Student: The target is a bacterial CRISPR-associated protein of the Csx3 family, with this sequence: MVRFEVKELSEIDATLVEFEIVDGVLSVEEGFSIELPEVPFDKGVILSGRGPIWFYGRLLHAYHPSRWVAVFDPRLGAVVVASHWRGVSEGTVIPREKLR

The starting design is an 86-residue minibinder: QDEEYFAEFLVEIFAEYMVEMFKNKKKNPGKYKNLKKQVIAYAKVLKKKGKLKIAANKSRKKFEKEYKKNPDKDFEDFLKELEKKA

The predicted pose of the binder on its target:
């Protein structure tokens, strides 16, 4: 089971999508059957949570029609992995303090 | 502001999702419904930027390439509804 929390980060025009895999291991079948949160596509999307590499692949693919998409790294902050917004480049690191 | 740059990307996504949406209309109604919602949202932005006609034409070309025939009535009717609603 996957639990989602969605937060708006208005100062950086982004939505933070936090997930938690609850009670065991996420199967591939469950990982592709769950319904993902609907978020504004005309903002950035930041993905955060502990999960398998393939599940991040699904999340990134689903949210790539957004201004930009980043993945949260607890040591770095949010790393932008895809962007369709010139003001935010791929490889930009958004510091942790901006993600509250 | 990068709204024009993002809108050009949305032209491509709109065209892709239009064809994918109709590919799934009978086979996967859940996917069809989800894609339809997204396409409607993209159309509103594209109309505001004067790009909906360009996006619709690109979707027709993509349909023609995928199916080797002109877009069917169902596909064309949906495009007309988007222009009216958005």

What site does it cover?

Tutor: Mostly loops, around target F41 and D42, H64 to R67, and H84 to G87. Binder helix 1 lies across them, while helix 2 meets target F41. All structures here are modelled, and every outcome is a prediction drawn from them, not a measurement. Each candidate is compared with the template, the best design so far, and its replacements carry forward only if it ranks higher.

Student: In what direction, if any, would Y5→I/Y42→D move binding?

Tutor: Downward, the prediction says. Binder Y5 in helix 1 rests against target H84, W85 and R86, and binder Y42 in helix 2 against target F41. The candidate cannot be placed reliably, so blaming the lost rings is only an inference.

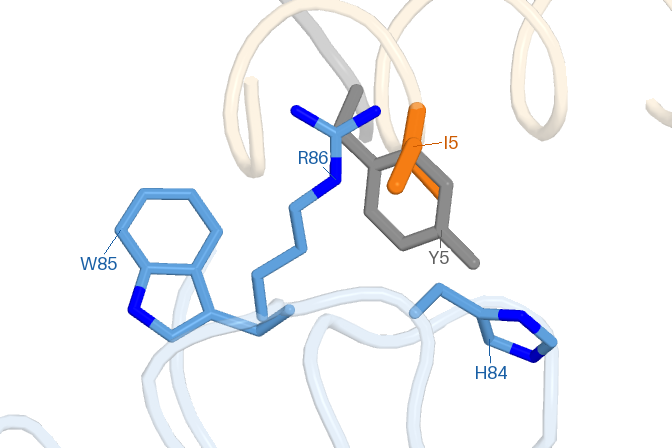
Y5→I laid onto the template's pose, with the old side chain gray, the new one orange, and target H84, W85 and R86 blue. Dashes in these pictures mark polar contacts in a single prediction; only those that persist from model to model count as bonds in the text.

Student: Is binding preserved with F6→Y?

Tutor: Preserved and improved, as modelled, so this becomes the template. The helix 1 ring keeps its place among target F41, D42, S66, R67, H84 and W85, and adds hydrogen bonds to the backbone of target F41 and P65. The hydroxyl probably satisfies polar groups that phenylalanine cannot.

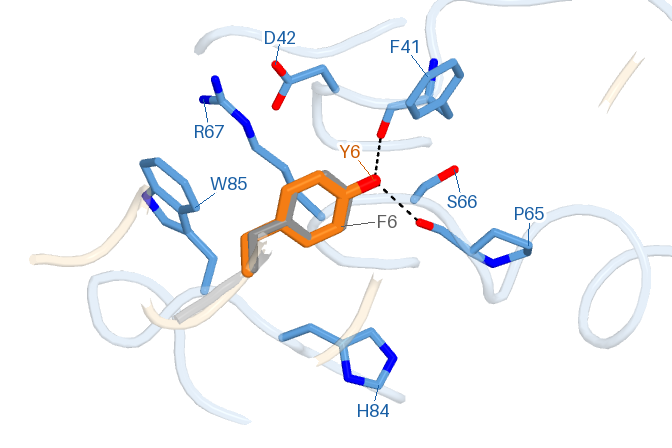
F6→Y among target F41, D42, P65, S66, R67, H84 and W85.

Student: Could you help me understand how Q1→D/Y42→M affects recognition?

Tutor: Predicted recognition improves, and both replacements carry forward. At the binder's tip, D1 grazes target R86, where Q1 has no steady partner. Binder M42 meets target F41 and P65, as the tyrosine does. Elsewhere, binder E3 gains a salt bridge to target R67 and binder Q38 a hydrogen bond to the backbone of target A62, though some helix 1 contacts fade. Flexible methionine may let the helices resettle, but neither replacement is isolated.

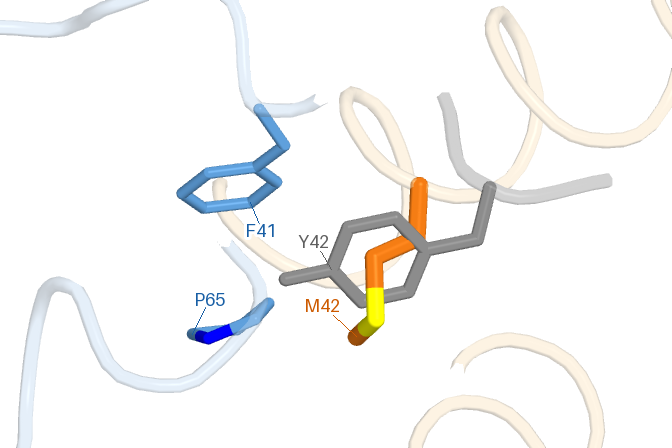
Y42→M beside target F41 and P65.

Student: Which way, if any, would D1→T/E3→D move binding?

Tutor: Predicted binding stays put, and so does the template. T1 loses the faint touch on target R86, and the shorter D3 in helix 1 reaches neither target R67 nor W85. Those contacts appear dispensable.

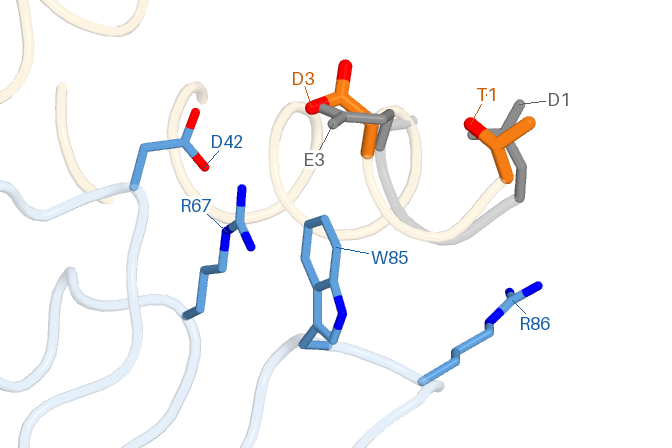
D1→T/E3→D with target D42, R67, W85 and R86.

Student: Does binding hold up with D2→E/L10→Y?

Tutor: No, it is predicted to fall sharply. In helix 1, D2 lies against target W85 and R86 and hydrogen-bonds to the backbone of target R86 and G87, while L10 meets target P65. Larger side chains may spoil either fit, but there is no trustworthy pose to show how.

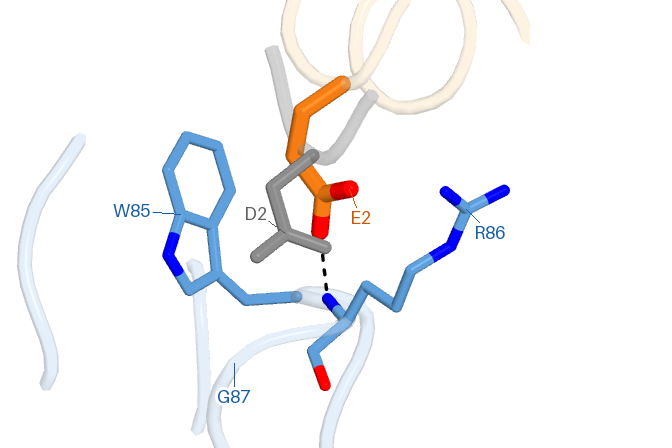
D2→E near target W85, R86 and G87.

Student: What does D2→Y/Q38→L do to recognition?

Tutor: Modelled recognition suffers badly. Binder D2 and, in helix 2, Q38 both hydrogen-bond to the target's backbone. Removing the carboxylate and amide plausibly costs those bonds, although this candidate's placement is too uncertain to tell.

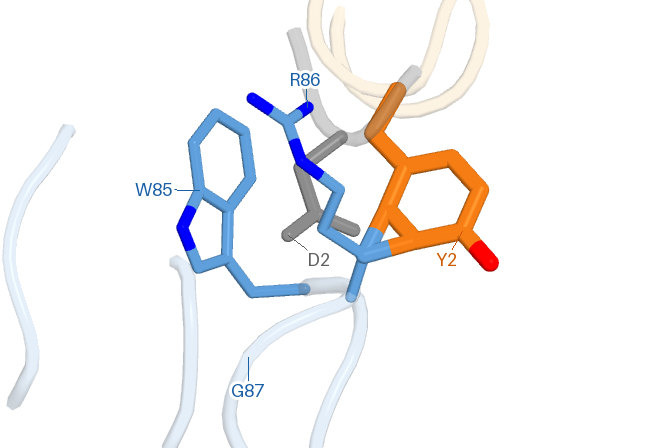
D2→Y near target W85, R86 and G87.

Student: In what direction, if any, would D1→Y shift binding?

Tutor: Downward, by prediction. Either residue only brushes target R86. Binder E3 loses its salt bridge to target R67, but D1→T/E3→D loses it harmlessly, so the contacts don't explain this result.

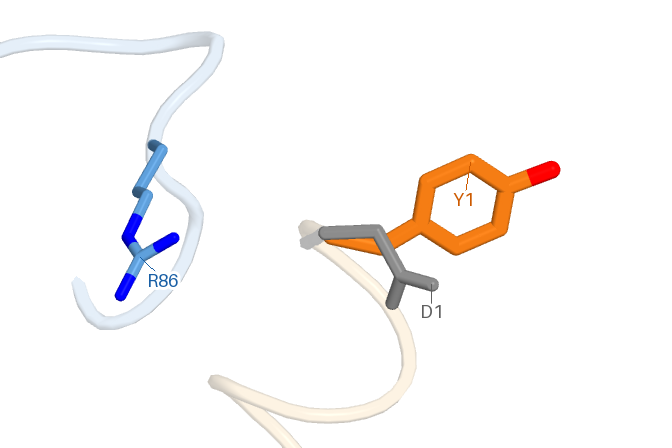
D1→Y beside target R86.

Student: Is binding preserved with Y17→L?

Tutor: No, computed binding is greatly reduced. Y17 in helix 1 only skims target H61, H64 and P65, and leucine makes no lasting contact. The longer aromatic side chain may cover this edge of the site, though such light contacts hardly explain so large a loss.

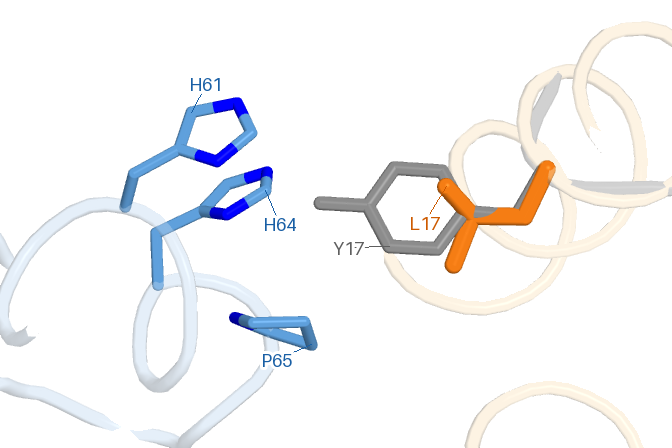
Y17→L with target H61, H64 and P65.

Student: I wonder how D2→W/Q38→F affects recognition.

Tutor: It suffers greatly in the prediction. Binder W2 still lies against target W85 and R86, and binder F38 spreads over target L36, F41, A62 and Y63. Yet both positions lose their hydrogen bonds to the target's backbone, and binder K49 its salt bridge to target D42. Added nonpolar contact apparently cannot compensate, even with new hydrogen bonds from binder Y17.

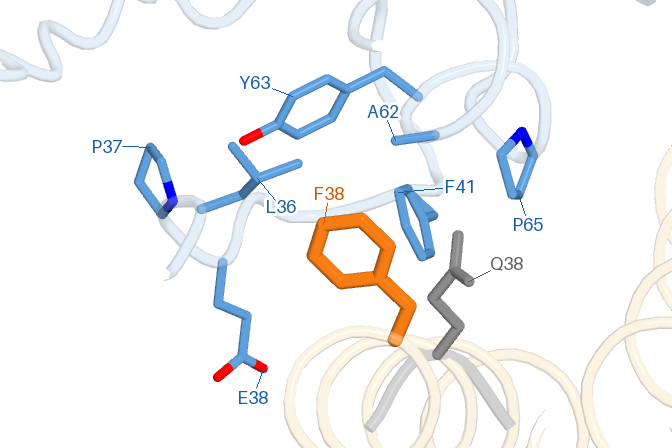
Q38→F among target L36, F41, A62 and Y63.

Student: Where, if anywhere, would K37→T/Q38→L take binding?

Tutor: Downward, as modelled. In helix 2, T37 gives up lysine's salt bridge to target E35. Binder L38 touches target F41 and A62 but lacks glutamine's hydrogen bond. Either loss could matter, despite a new bridge from binder K44 to target E38.

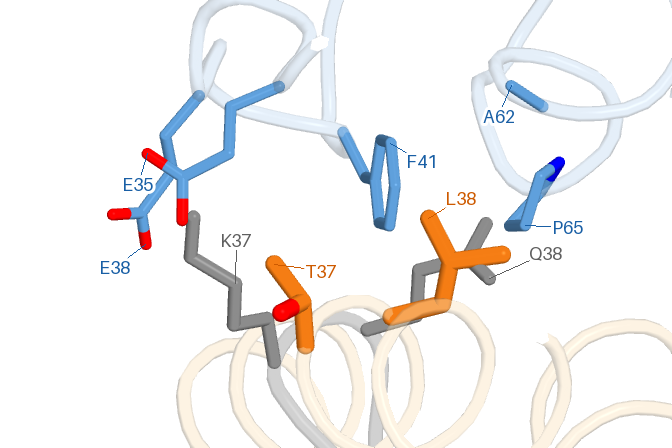
K37→T/Q38→L with target E35, E38, F41, A62 and P65.

Student: Is binding maintained with F9→Q/I13→H?

Tutor: No, a large drop is predicted. In helix 1, F9 covers target H64, P65 and H84, whereas Q9 keeps only H84. Binder I13 lightly touches target H64 and P65, while H13 meets P65 and hydrogen-bonds to target H84. This patch seems to prefer nonpolar cover, though the two effects cannot be separated.

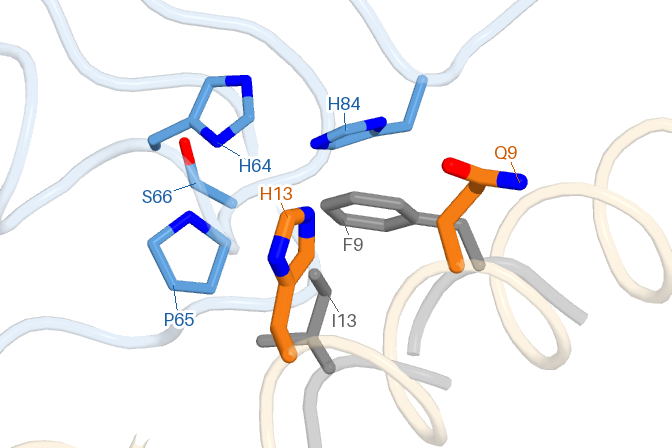
F9→Q/I13→H with target H64, P65, S66 and H84.

Student: How does recognition respond to D2→W/F9→H?

Tutor: It is expected to suffer severely. Binder W2 leans on target W85, R86 and G87 without aspartate's hydrogen bonds. Binder H9 hydrogen-bonds to target H84 but leaves H64 and P65. Again, a bond to target H84 seems not to repay the losses.

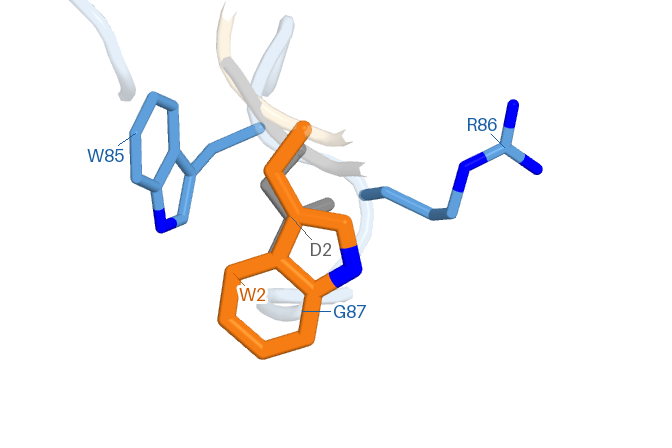
D2→W near target W85, R86 and G87.

Student: In what direction, if any, would I13→L/K49→Y move binding?

Tutor: Upward in the prediction, making this the template. Binder L13 settles against target H64 and P65, which isoleucine only grazes. In helix 2, Y49 trades lysine's salt bridge with target D42 for close contact and a hydrogen bond, while binder K48 takes over the bridge. Either improved fit could be responsible.

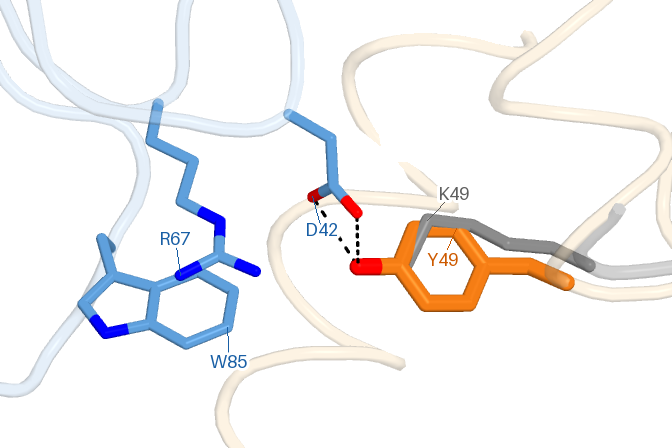
K49→Y with target D42, R67 and W85.

Student: Is binding preserved with E3→V?

Tutor: Yes, predicted binding is essentially preserved, and the template keeps E3. Both side chains touch target W85, and the salt bridge to target R67 is already absent, so the charge seems unnecessary.

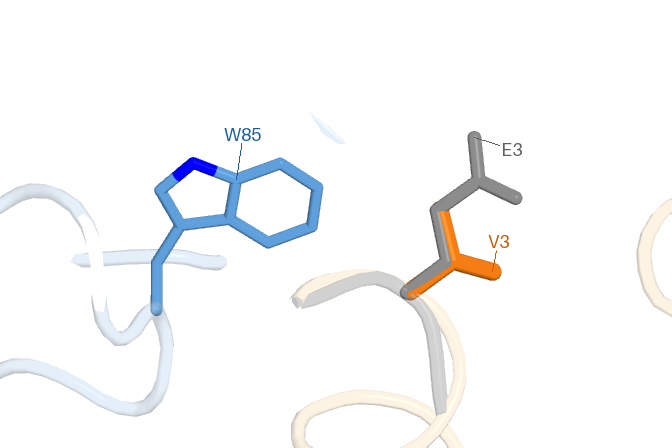
E3→V beside target W85.

Student: Can you explain the effect of Y5→D/M42→W on recognition?

Tutor: Computed recognition suffers heavily. Binder D5 forms a salt bridge with target R86 but loses the ring's contact with target H84. Binder W42 meets target F41 and P65 as methionine does, while binder D2 loses hydrogen bonds to target W85 and R86. The missing ring or the added bulk may unsettle helix 1.

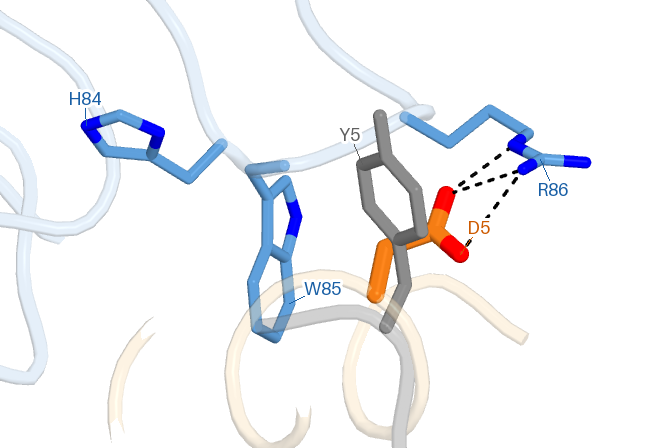
Y5→D with target H84, W85 and R86.

Student: Which way, if any, would Y6→F send binding?

Tutor: Downward, according to the prediction. The ring keeps its neighbours but loses the hydrogen bonds to the backbone of target F41 and P65. This mirrors F6→Y and supports a role for the hydroxyl.

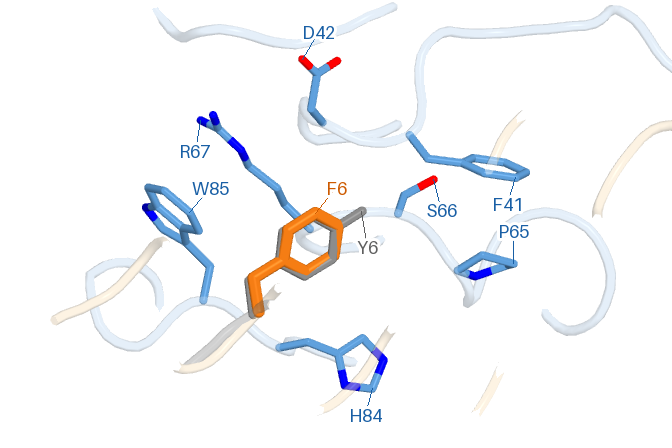
Y6→F among target F41, D42, P65, S66, R67, H84 and W85.

Student: Does binding hold with F9→Y/K85→L?

Tutor: Yes, it is modelled as about the same, so the template stands. Binder Y9 keeps the ring's contacts with target H64, P65 and H84, adding hydrogen bonds to H84 and the H64 backbone. These may merely repay the cost of taking a hydroxyl out of water. Binder position 85, in a terminal loop, has no steady target partner either way.

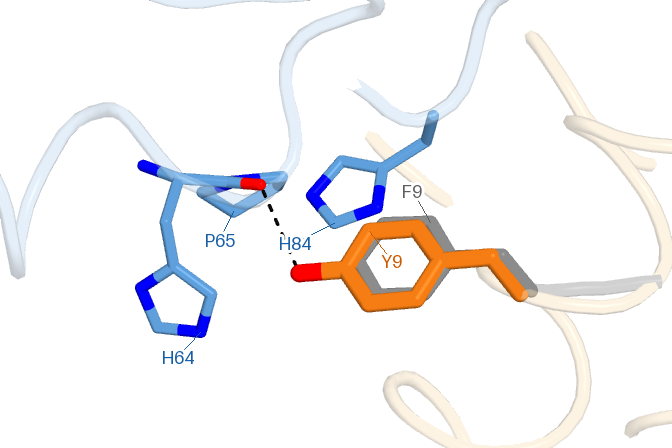
F9→Y with target H64, P65 and H84.

Student: I wonder what Y49→I does to recognition.

Tutor: Predicted recognition suffers. Isoleucine loses tyrosine's contact and hydrogen bond with target D42, probably because it is shorter and has no hydroxyl. Binder D2, Y6 and L10 also shed contacts.

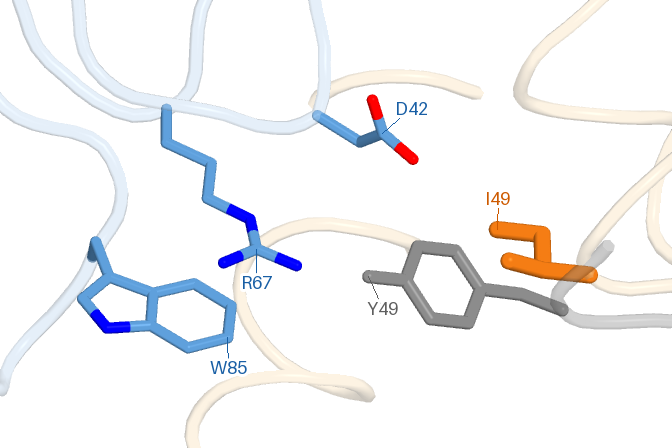
Y49→I with target D42, R67 and W85.

Student: Which design ranks best overall?

Tutor: The one carrying Q1→D/F6→Y/I13→L/Y42→M/K49→Y, which has a confidently modelled interface and is predicted to bind far better than the start: DDEEYYAEFLVELFAEYMVEMFKNKKKNPGKYKNLKKQVIAMAKVLKKYGKLKIAANKSRKKFEKEYKKNPDKDFEDFLKELEKKA

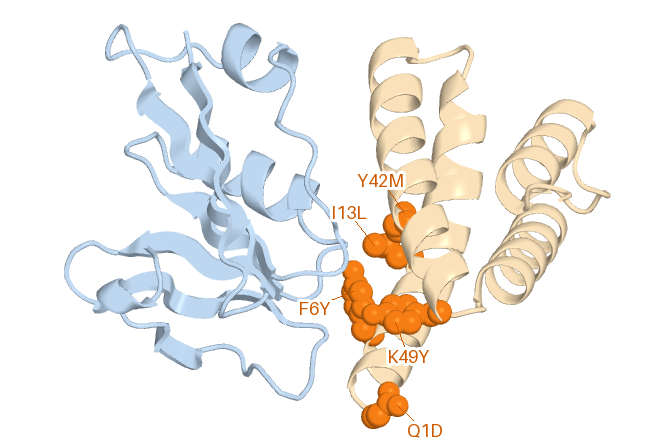
The final complex, with the target pale blue, the binder pale orange and side chains that differ from the start as orange spheres.

Student: So what does this target want from a binder?

Tutor: The predictions favor hydrogen bonds to its exposed backbone, surrounded by snug nonpolar contact. On binder helix 1, that means aspartate at 2 for target R86 and G87, and tyrosine at 6 for target F41 and P65. They also favor tyrosine at 5 and 17, with phenylalanine or tyrosine at 9 and leucine at 13 over target H64 and P65. Position 3 is tolerant.

On helix 2, they favor lysine at 37 for target E35, glutamine at 38 for the backbone of target A62, methionine at 42 against target F41 and P65, and lysine at 48 with tyrosine at 49 for target D42.

They argue most directly against giving up the tyrosines at binder 6, 17 and 49, or adding one at 1. From paired replacements, and so less certainly, they also disfavor enlarging D2, making Q38 nonpolar, removing the ring at 5, or putting glutamine or histidine at 9.